# A nanobody against a cytochrome b5 domain protein from Smittium

A surface that mixes nonpolar side chains, arginines and exposed backbone poses a difficult chemical problem. A partner gains by covering the nonpolar groups, but must compensate the polar ones for any water they lose. The target here, a cytochrome b5 heme-binding domain-containing protein from Smittium, presented such a surface across its strands and loops.

Target sequence: MPVASNKESGNRRLPRFARLKPGHSHLDWIKLTTSNVDLRGVDSIRPYSLEEVSKHNKRSDCWMIINNRIYNVTPYLPFHPGGKGELMRAAGKDGTQLFMEYHSWVNPHSMLKACLVGFLS

Starting nanobody: EVQLVESGGGLVRAGGSLRLSCAASLRSSYFRIDLMGWFRQDPGKEREFVAAIEWSDGRTSYPDSVKGRFTISKDNARNAVYLQMNNLKPEDTAVYYCAVWSINYLRDEVFRYWGQGTQVTVSS

Backbone model:
């Protein structure tokens, strides 16, 4: 029977979604990134070492390396479809794979360019 | 590709000034400069960040060790950056390297290039 009643999630590719607070949809994120708000949290872009990036590993101060670019993802955490805790697993580290699990057909830079803080040195 | 050529290094007494230059020769019409900067390296040590300038709006960044003494500037027409180094100290002695970063949005890649370096020596 090709449609067995065994519907357990183990055979399906389902992203895990968190319940986000009102005002934190993807559309709300786009509105925020196209506003005049400075989401970088730094005065200017510069190169950083892995050690420097690793210090930004808290929910109140979270940086992430995605495709060799460094982003301040602190303002994005409430908007992440997998929830804050999921994204924090790569806080201060390379989170390219983790991020792409939720955004496999979207260029990460197009989502996060307003948060760019620099490049790995 | 890009080729970086530094110049302006030399020997100077403490308290003196030097101006370093770095010109980028662009081999591709699609190469876009996003960030240029300077690093320095003492023998046996890792490279140290010295200065950077954003290509789009000219914002600059410096570590505390050189802030107020060093100034980075750019010339968009020449694809060049300059480092004005004032009130030089013996601890500023190092090989100074120019660097450039470029995002290739088509390939979702970041390219980084280094120059060959120029020696700065500050005698007491």
């Amino acid at each position: 029977m090709p449609v067995a009643s065994n519907k357990e999630s183990g055979n399906r590719r389902l992203p895990r979604f968190a319940r986000l607070k009102p005002g934190h949809s993807h559309l709300d994120w786009i509105k925020l990134t196209t506003s005049n708000v400075d989401l970088r949290g730094v005065d200017s872009i510069r190169p950083y070492s892995l050690e420097e990036v690793s210090k930004h590993n808290k929910r109140s101060d979270c940086w992430m390396i995605i495709n060799n670019r460094i982003y301040n993802v602190t303002p994005y955490l409430p908007f992440h479809p997998g929830g804050k805790g999921e994204l924090m697993r790569a806080a201060g580290k390379d989170g390219t794979q983790l991020f792409m699990e939720y955004h496999s057909w979207v260029n990460p830079h197009s989502m996060l360019k307003a948060c760019l803080v620099g490049f790995l040195s | 590709e890009v080729q970086l050529v530094e110049s302006g290094g030399g020997l100077v007494r403490a308290g003196g000034s030097l101006r370093l230059s770095c010109a980028a020769s662009l081999r591709s019409s699609y190469f876009r400069i996003d960030l240029m900067g300077w690093f320095r390296q003492d023998p046996g040590k890792e490279r140290e960040f010295v200065a950077a300038i954003e290509w789009s709006d000219g914002r600059t960044s410096y570590p505390d060790s050189v802030k107020g003494r060093f100034t980075i500037s750019k010339d968009n027409a020449r694809n060049a950056v300059y480092l004005q180094m004032n009130n030089l100290k013996p601890e500023d002695t190092a090989v100074y390297y120019c660097a450039v970063w470029s995002i290739n949005y088509l390939r979702d890649e970041v390219f980084r290039y280094w120059g060959q370096g120029t020696q700065v020596t500050v005698s007491s």

Residues are numbered sequentially along each chain rather than by an antibody scheme, and CDR1 to CDR3 are the nanobody's binding loops. Nothing was measured: all structures and outcomes were computed predictions. Each variant carried replacements in the binder and was compared with the working design, the best obtained up to that point.

## Variant 1: Glu54→Asp

The Glu54→Asp variant was predicted to engage the target more strongly than the starting design. In CDR2, glutamate had rested against target Ser44 and Ile45 and hydrogen-bonded to the Ile45 backbone. The shorter aspartate kept only the packing on Ile45, while binder Arg59 no longer lay close to target Arg40. Reduced charge repulsion may have contributed, but the contacts did not clearly explain the gain. This variant became the working design.

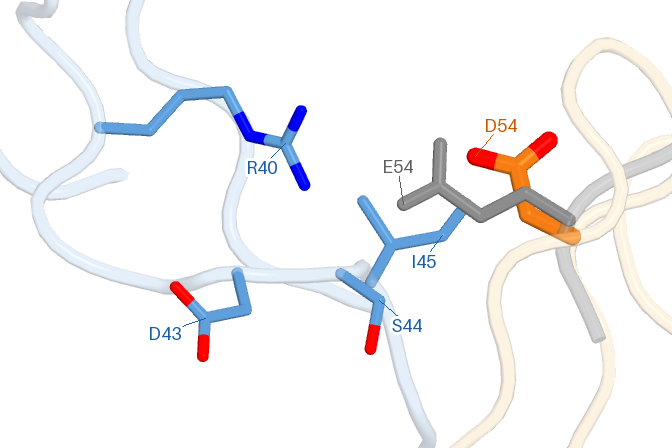
Glu54→Asp is shown with the old side chain in gray, the new one in orange, and target Arg40, Asp43, Ser44 and Ile45 in blue. The close-ups each come from a single predicted structure, whose polar contacts are dashed; the text counts only contacts that most of the models share.

## Variant 2: Asp108→Leu

By the model's reckoning, the Asp108→Leu variant was a far weaker binder than the working design. The CDR3 aspartate had formed a salt bridge with target Arg69 and a hydrogen bond with target Asn67. Leucine, with no charge or polar group in its side chain, lay against target Asn107 instead, apparently a poor exchange. Asp108 was retained.

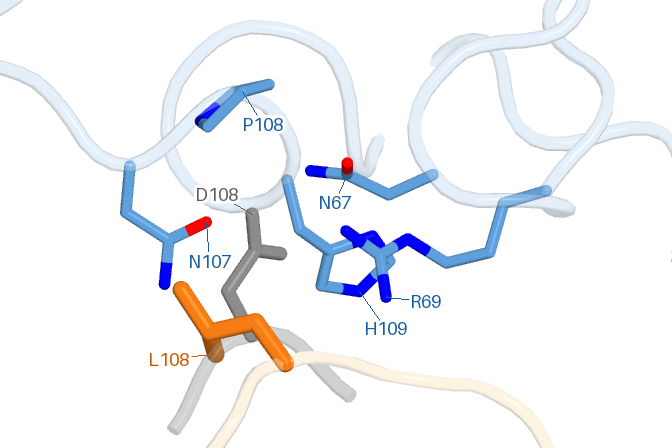
Asp108→Leu is shown with target Asn67, Arg69 and Asn107 to His109.

## Variant 3: Arg112→Ile

Predicted affinity after Arg112→Ile was reduced. Arginine had reached from CDR3 to touch target Ser121 and hydrogen-bond to its backbone, whereas isoleucine only grazed target Leu120 and Ser121. A short, branched hydrocarbon probably lacked both the reach and the donor group for this contact, and the replacement was dropped.

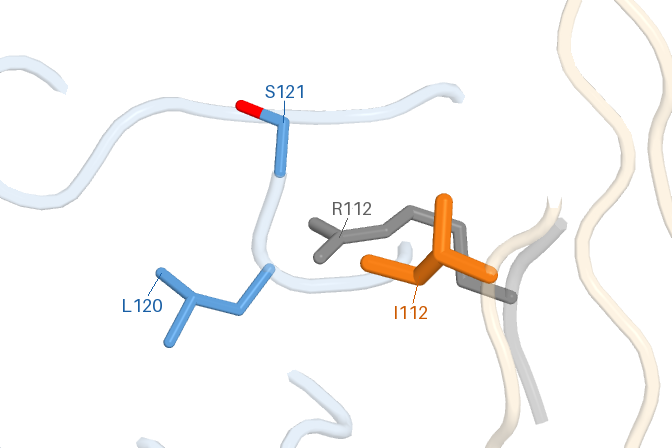
Arg112→Ile appears beside target Leu120 and Ser121.

## Variant 4: Asp54→Ala and Tyr105→Phe

With Asp54→Ala and Tyr105→Phe together, the nanobody ended up binding about as well as before in the model. Alanine preserved the packing on target Ile45, while the CDR3 phenylalanine lost tyrosine's contact with target His109 and found no lasting substitute. Neither the carboxylate nor the hydroxyl seemed essential, although opposing effects could have cancelled. The working design stayed as it was.

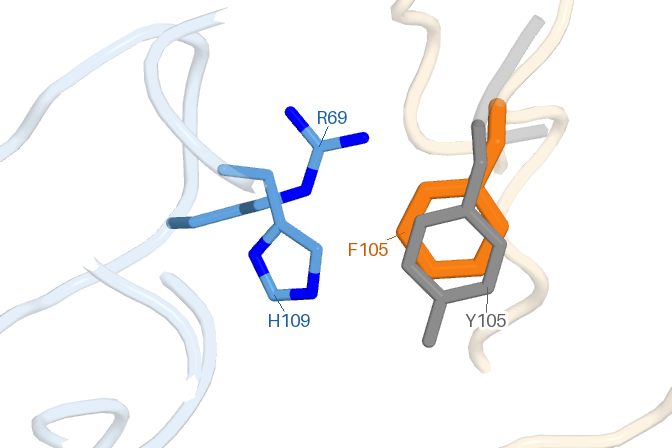
Tyr105→Phe is drawn with target Arg69 and His109.

## Variant 5: Trp101→Ile

The net result of Trp101→Ile was much poorer predicted binding. The CDR3 tryptophan had covered target Pro47 and Phe119, two rings well suited to packing against a flat aromatic face. The isoleucine variant could not be placed reliably on the target, so its contacts were unknown, but hydrophobic character alone appeared insufficient here. Trp101 was kept.

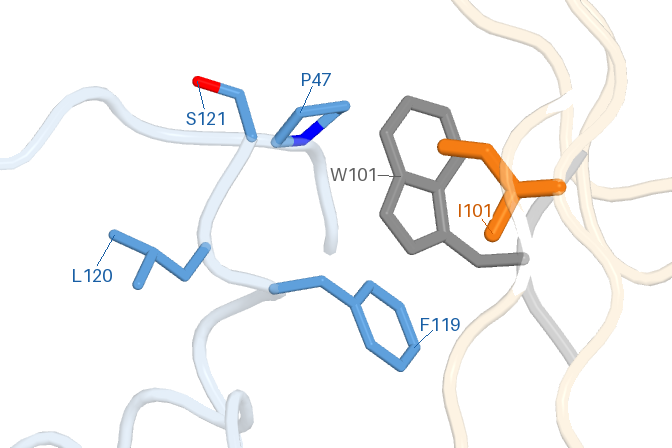
Trp101→Ile is shown with target Pro47, Phe119, Leu120 and Ser121.

## Variant 6: Ser61→Asn

Relative to the working design, Ser61→Asn made the nanobody a better predicted binder. The CDR2 serine had hydrogen-bonded to target Ser44 and leaned on target Arg46. Asparagine did both and also bonded to the Ser44 backbone. Its longer amide side chain, carrying both a donor and an acceptor, plausibly matched this loop more fully. Asn61 joined Asp54 in the working design.

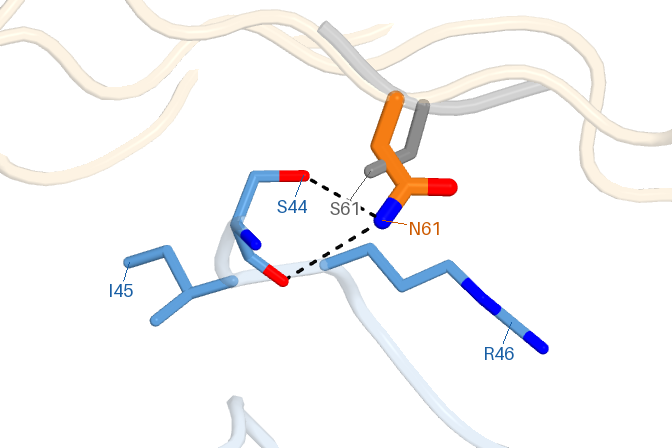
Ser61→Asn appears with target Ser44, Ile45 and Arg46.

## Variant 7: Asp108→Leu

Made in the Asn61 background, the Asp108→Leu variant was predicted to engage the target far less strongly than the working design. Leucine again met target Asn107, and this time its backbone hydrogen-bonded to target Arg69. That bond apparently could not make up for losing the salt bridge to Arg69 and the hydrogen bond to target Asn67. The aspartate stayed.

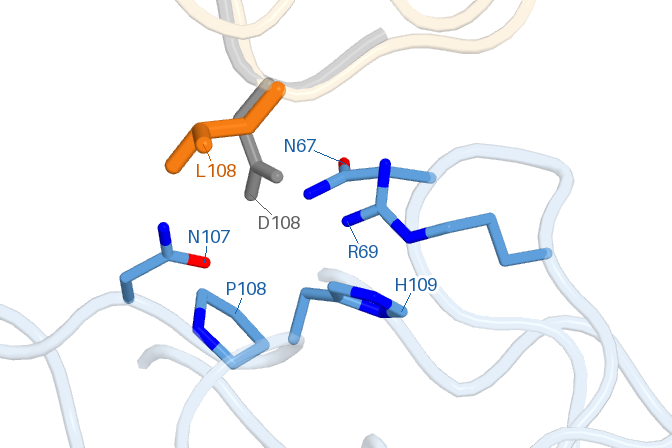
Asp108→Leu is drawn among target Asn67, Arg69 and Asn107 to His109.

## Variant 8: Trp101→Met and Asp108→Leu

The model judged the variant carrying Trp101→Met and Asp108→Leu a far weaker binder, and it was discarded. Trp101 had been touching target Pro47, Phe119 and Ser121 and bonding to the Leu120 backbone, while Asp108 held target Asn67 and Arg69. No dependable arrangement of the new complex emerged. Because Leu108 alone had been so damaging, the effect of methionine could not be separated.

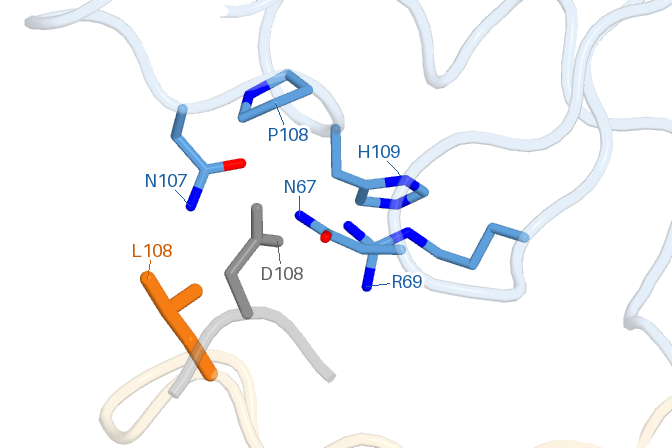
Asp108→Leu is shown near target Asn67, Arg69 and Asn107, with the variant superimposed on the earlier design's pose.

## Variant 9: Trp101→Leu and Arg112→Ser

After Trp101→Leu and Arg112→Ser, computed affinity fell sharply. The pair removed both the aromatic cover over target Pro47 and Phe119 and the side chain that bonded to the backbone of target Ser121. The variant's position on the target was uncertain, and either loss could have contributed. Neither replacement was kept.

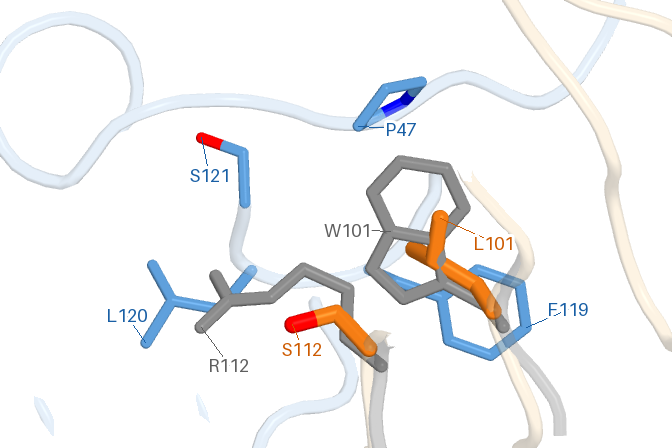
Trp101→Leu and Arg112→Ser are overlaid on the earlier design's pose beside target Pro47 and Phe119 to Ser121.

## Variant 10: Asp34→Phe and Asn61→Asp

As for Asp34→Phe with Asn61→Asp, the nanobody ended up binding far worse in the model. In CDR1, phenylalanine settled against target Phe119, which aspartate had hardly reached. Asp61 stayed against target Arg46 and gained a salt bridge to it, but gave up the hydrogen bonds to target Ser44. Elsewhere, binder Ile103 left Phe119, and binder Asp108 switched its hydrogen bond from target Asn67 to Asn107. Losing the amide donor at position 61 was a plausible cause, though it was not isolated. The pair was set aside.

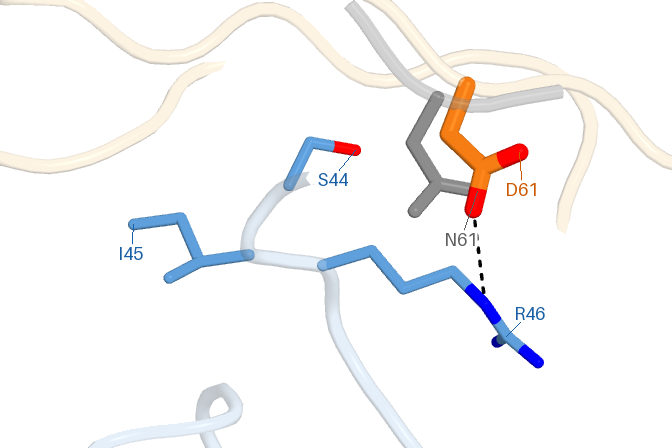
Asn61→Asp is shown with target Ser44, Ile45 and Arg46.

## Variant 11: Arg112→Tyr

The upshot of Arg112→Tyr was poorer predicted binding. Tyrosine made no persistent contact in place of arginine's bond to the backbone of target Ser121. The binder's framework Phe39 also lost touch with Ser121, and its Trp101 lost the bond to target Leu120. A rigid ring probably could not position a donor as the flexible, charged arginine had, and Arg112 remained.

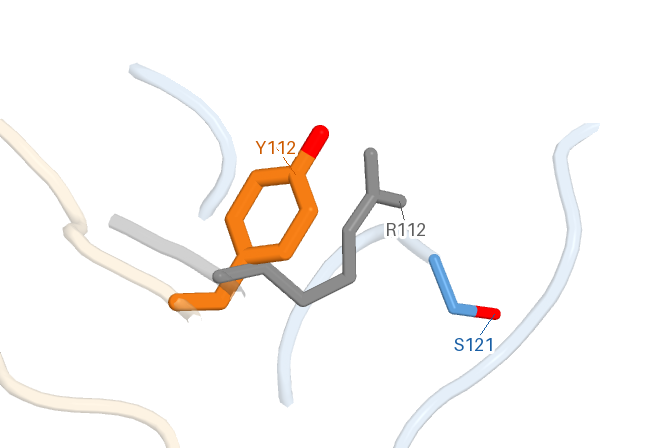
Arg112→Tyr appears beside target Ser121.

## Variant 12: Leu35→Arg

Compared with the working design, Leu35→Arg made the nanobody a much poorer predicted binder. The CDR1 leucine had nestled among target Ile45, Arg46 and Phe119, and with arginine no trustworthy binding geometry was found. A longer, positive side chain was presumably hard to bury among nonpolar groups and next to another arginine. Leu35 was retained.

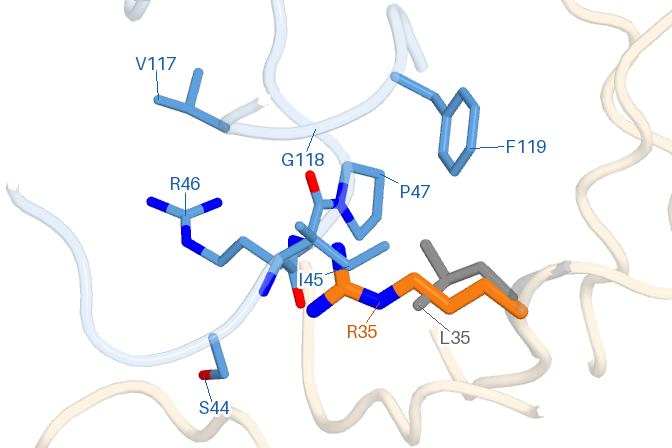
Leu35→Arg is laid onto the earlier design's pose, with target Ser44 to Pro47 and Val117 to Phe119.

## Variant 13: Asp34→Leu and Ile103→Asn

The variant combining Asp34→Leu and Ile103→Asn was predicted to engage the target more strongly than the working design. Leu34 turned a glancing contact with target Phe119 into nonpolar packing. In CDR3, Ile103 had lain against target Arg69 and Phe119, whereas asparagine merely brushed Arg69. Binder Leu35 also gained contact with target Pro47, and the backbone of binder Val110 bonded to target Asn68. CDR1 may have taken over some of the cover of Phe119 as CDR3 adjusted, but neither replacement could be credited alone. Both entered the working design.

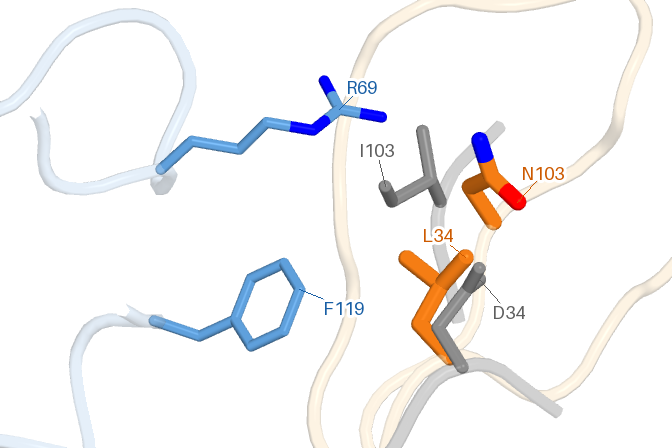
Asp34→Leu and Ile103→Asn are drawn with target Arg69 and Phe119.

## Variant 14: Trp101→Phe

By the model's estimate, the Trp101→Phe variant was about as good a binder as the working design. Phenylalanine kept the packing on target Pro47, Phe119 and Ser121 but could not donate tryptophan's hydrogen bond to the Leu120 backbone. Taken with the nonaromatic replacements, this suggested that the ring mattered more than the bond. The working design kept Trp101.

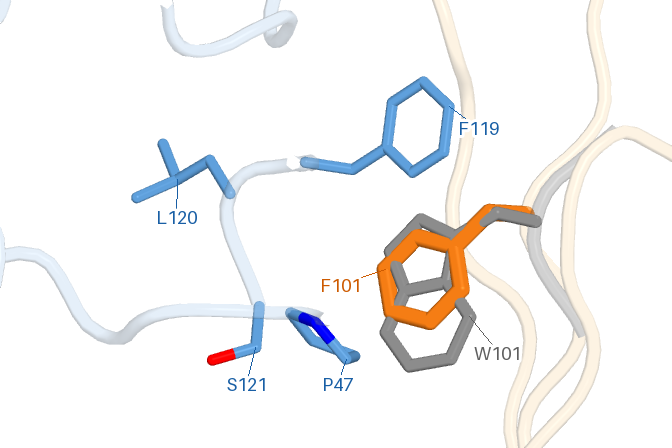
Trp101→Phe appears with target Pro47, Phe119, Leu120 and Ser121.

## Variant 15: Asn61→Leu

Expected affinity after Asn61→Leu was greatly reduced. Leucine, similar in size to asparagine, still touched target Arg46 but made no hydrogen bonds to target Ser44. Binder Thr60 lost its backbone bond to Ser44 too, and binder Ala52 parted from Arg46. A new backbone bond between binder Val110 and target Asn67 did not compensate. The amide appeared to help secure this stretch of CDR2, and it was retained.

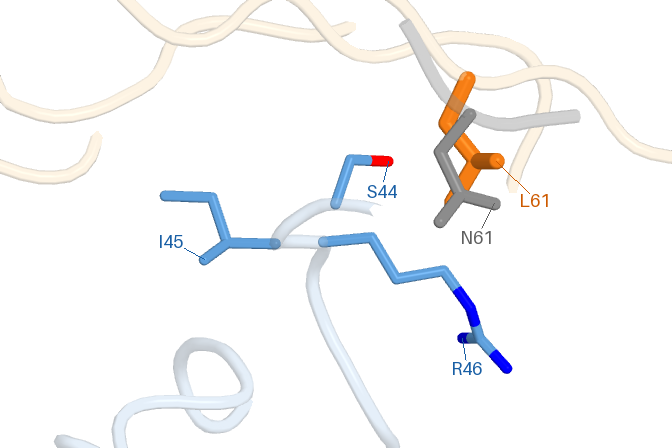
Asn61→Leu is drawn with target Ser44, Ile45 and Arg46.

## Variant 16: Arg59→Asn

With Arg59→Asn, modelled binding ended up about where it had been. The CDR2 arginine had bonded to the backbone of target Asp43, but once more lay near the like charge of target Arg40. Asparagine only skimmed target Asp43 and Ser44, so an attraction and a repulsion may have disappeared together. Arg59 stayed.

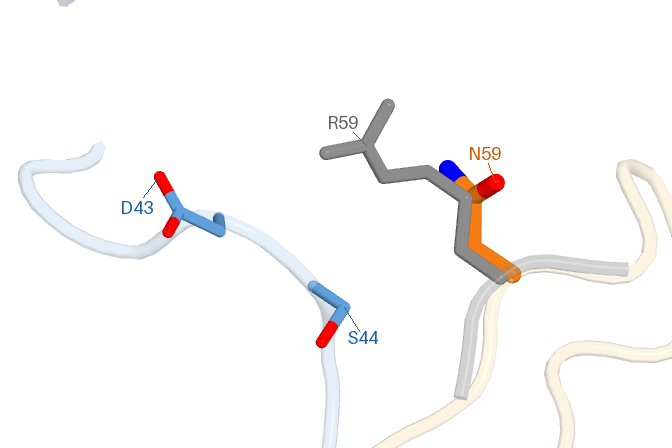
Arg59→Asn is shown beside target Asp43 and Ser44.

## Variant 17: Arg112→Lys

On balance, Arg112→Lys left predicted binding essentially unaffected. Lysine preserved the hydrogen bond to the backbone of target Ser121 and also rested against that residue. Unlike isoleucine and tyrosine, it offered a flexible chain ending in a positive donor, which probably let it stand in for arginine. It was not carried forward.

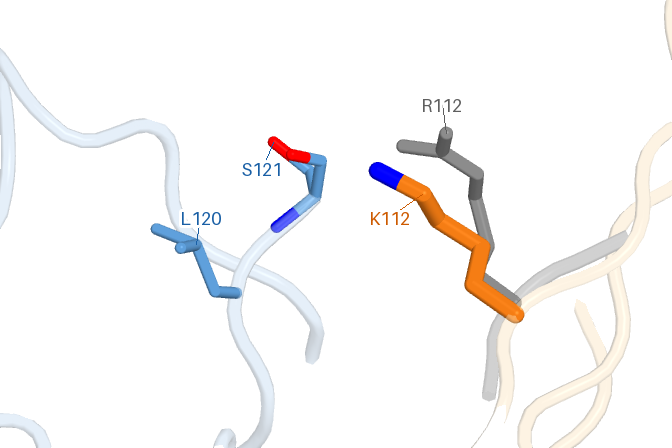
Arg112→Lys appears with target Leu120 and Ser121.

## Variant 18: Leu35→Val and Asp54→Ser

Relative to the working design, Leu35→Val with Asp54→Ser made the nanobody a poorer predicted binder. Valine kept contact with target Ile45 and Phe119 but no longer reached Arg46 or Pro47, while serine packed on Ile45 as aspartate had. Binder Arg59 gained contact with target Ser44, but binder Asn61 lost its bond to the Ser44 backbone, and binder Val110 its bond to target Asn68. Reduced packing at position 35 seemed the likelier cause, though it was not tested alone. Neither replacement was adopted.

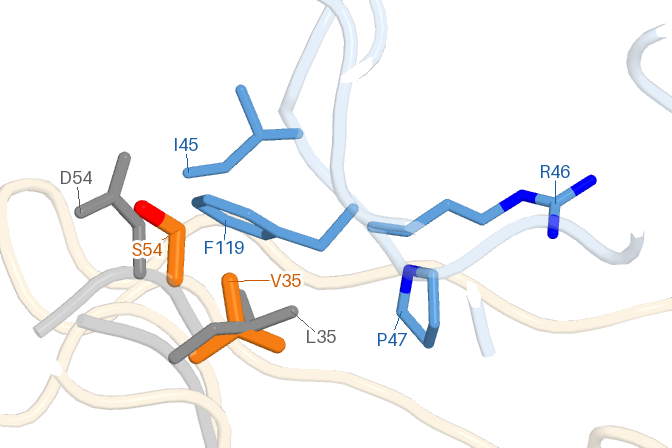
Leu35→Val and Asp54→Ser are shown with target Ile45, Arg46, Pro47 and Phe119.

## The resulting design and the preferences of the site

The best design was variant 13, which carried Asp34→Leu, Glu54→Asp, Ser61→Asn and Ile103→Asn. It was predicted to bind far better than the starting nanobody, and its interface was modelled with confidence.

Final sequence: EVQLVESGGGLVRAGGSLRLSCAASLRSSYFRILLMGWFRQDPGKEREFVAAIDWSDGRTNYPDSVKGRFTISKDNARNAVYLQMNNLKPEDTAVYYCAVWSNNYLRDEVFRYWGQGTQVTVSS

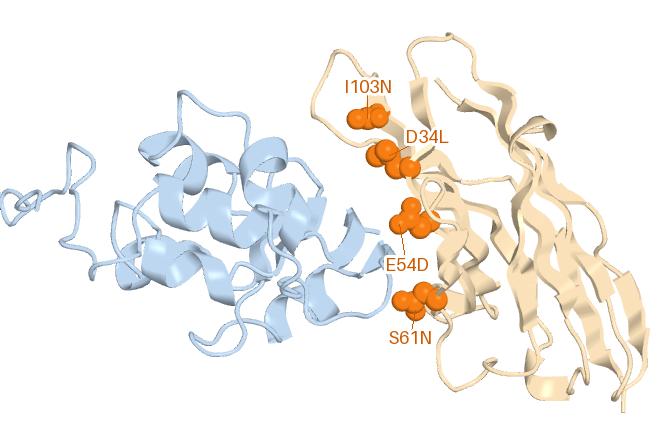
The whole final complex is shown with the target in pale blue, the binder in pale orange, and side chains that differ from the start as orange spheres.

The predictions favored a nonpolar core over target Ile45, Pro47 and Phe119, built from an aromatic ring at binder position 101, either tryptophan or phenylalanine, and leucine at 35. Leucine at 34 extended that cover, although its benefit was seen only together with Asn103.

Around the core, they favored specific polar partners: asparagine at binder position 61 for target Ser44, aspartate at 108 for target Arg69, and arginine or lysine at 112 for the backbone of target Ser121. Binder position 54 did better with aspartate than with glutamate, while 59 and 105 appeared more tolerant.

The predictions argued against a nonaromatic residue at 101, arginine at 35, leucine at 61 or 108, and uncharged replacements at 112. A new contact, even a salt bridge, was no assurance of better predicted binding when established hydrogen bonds were lost alongside it.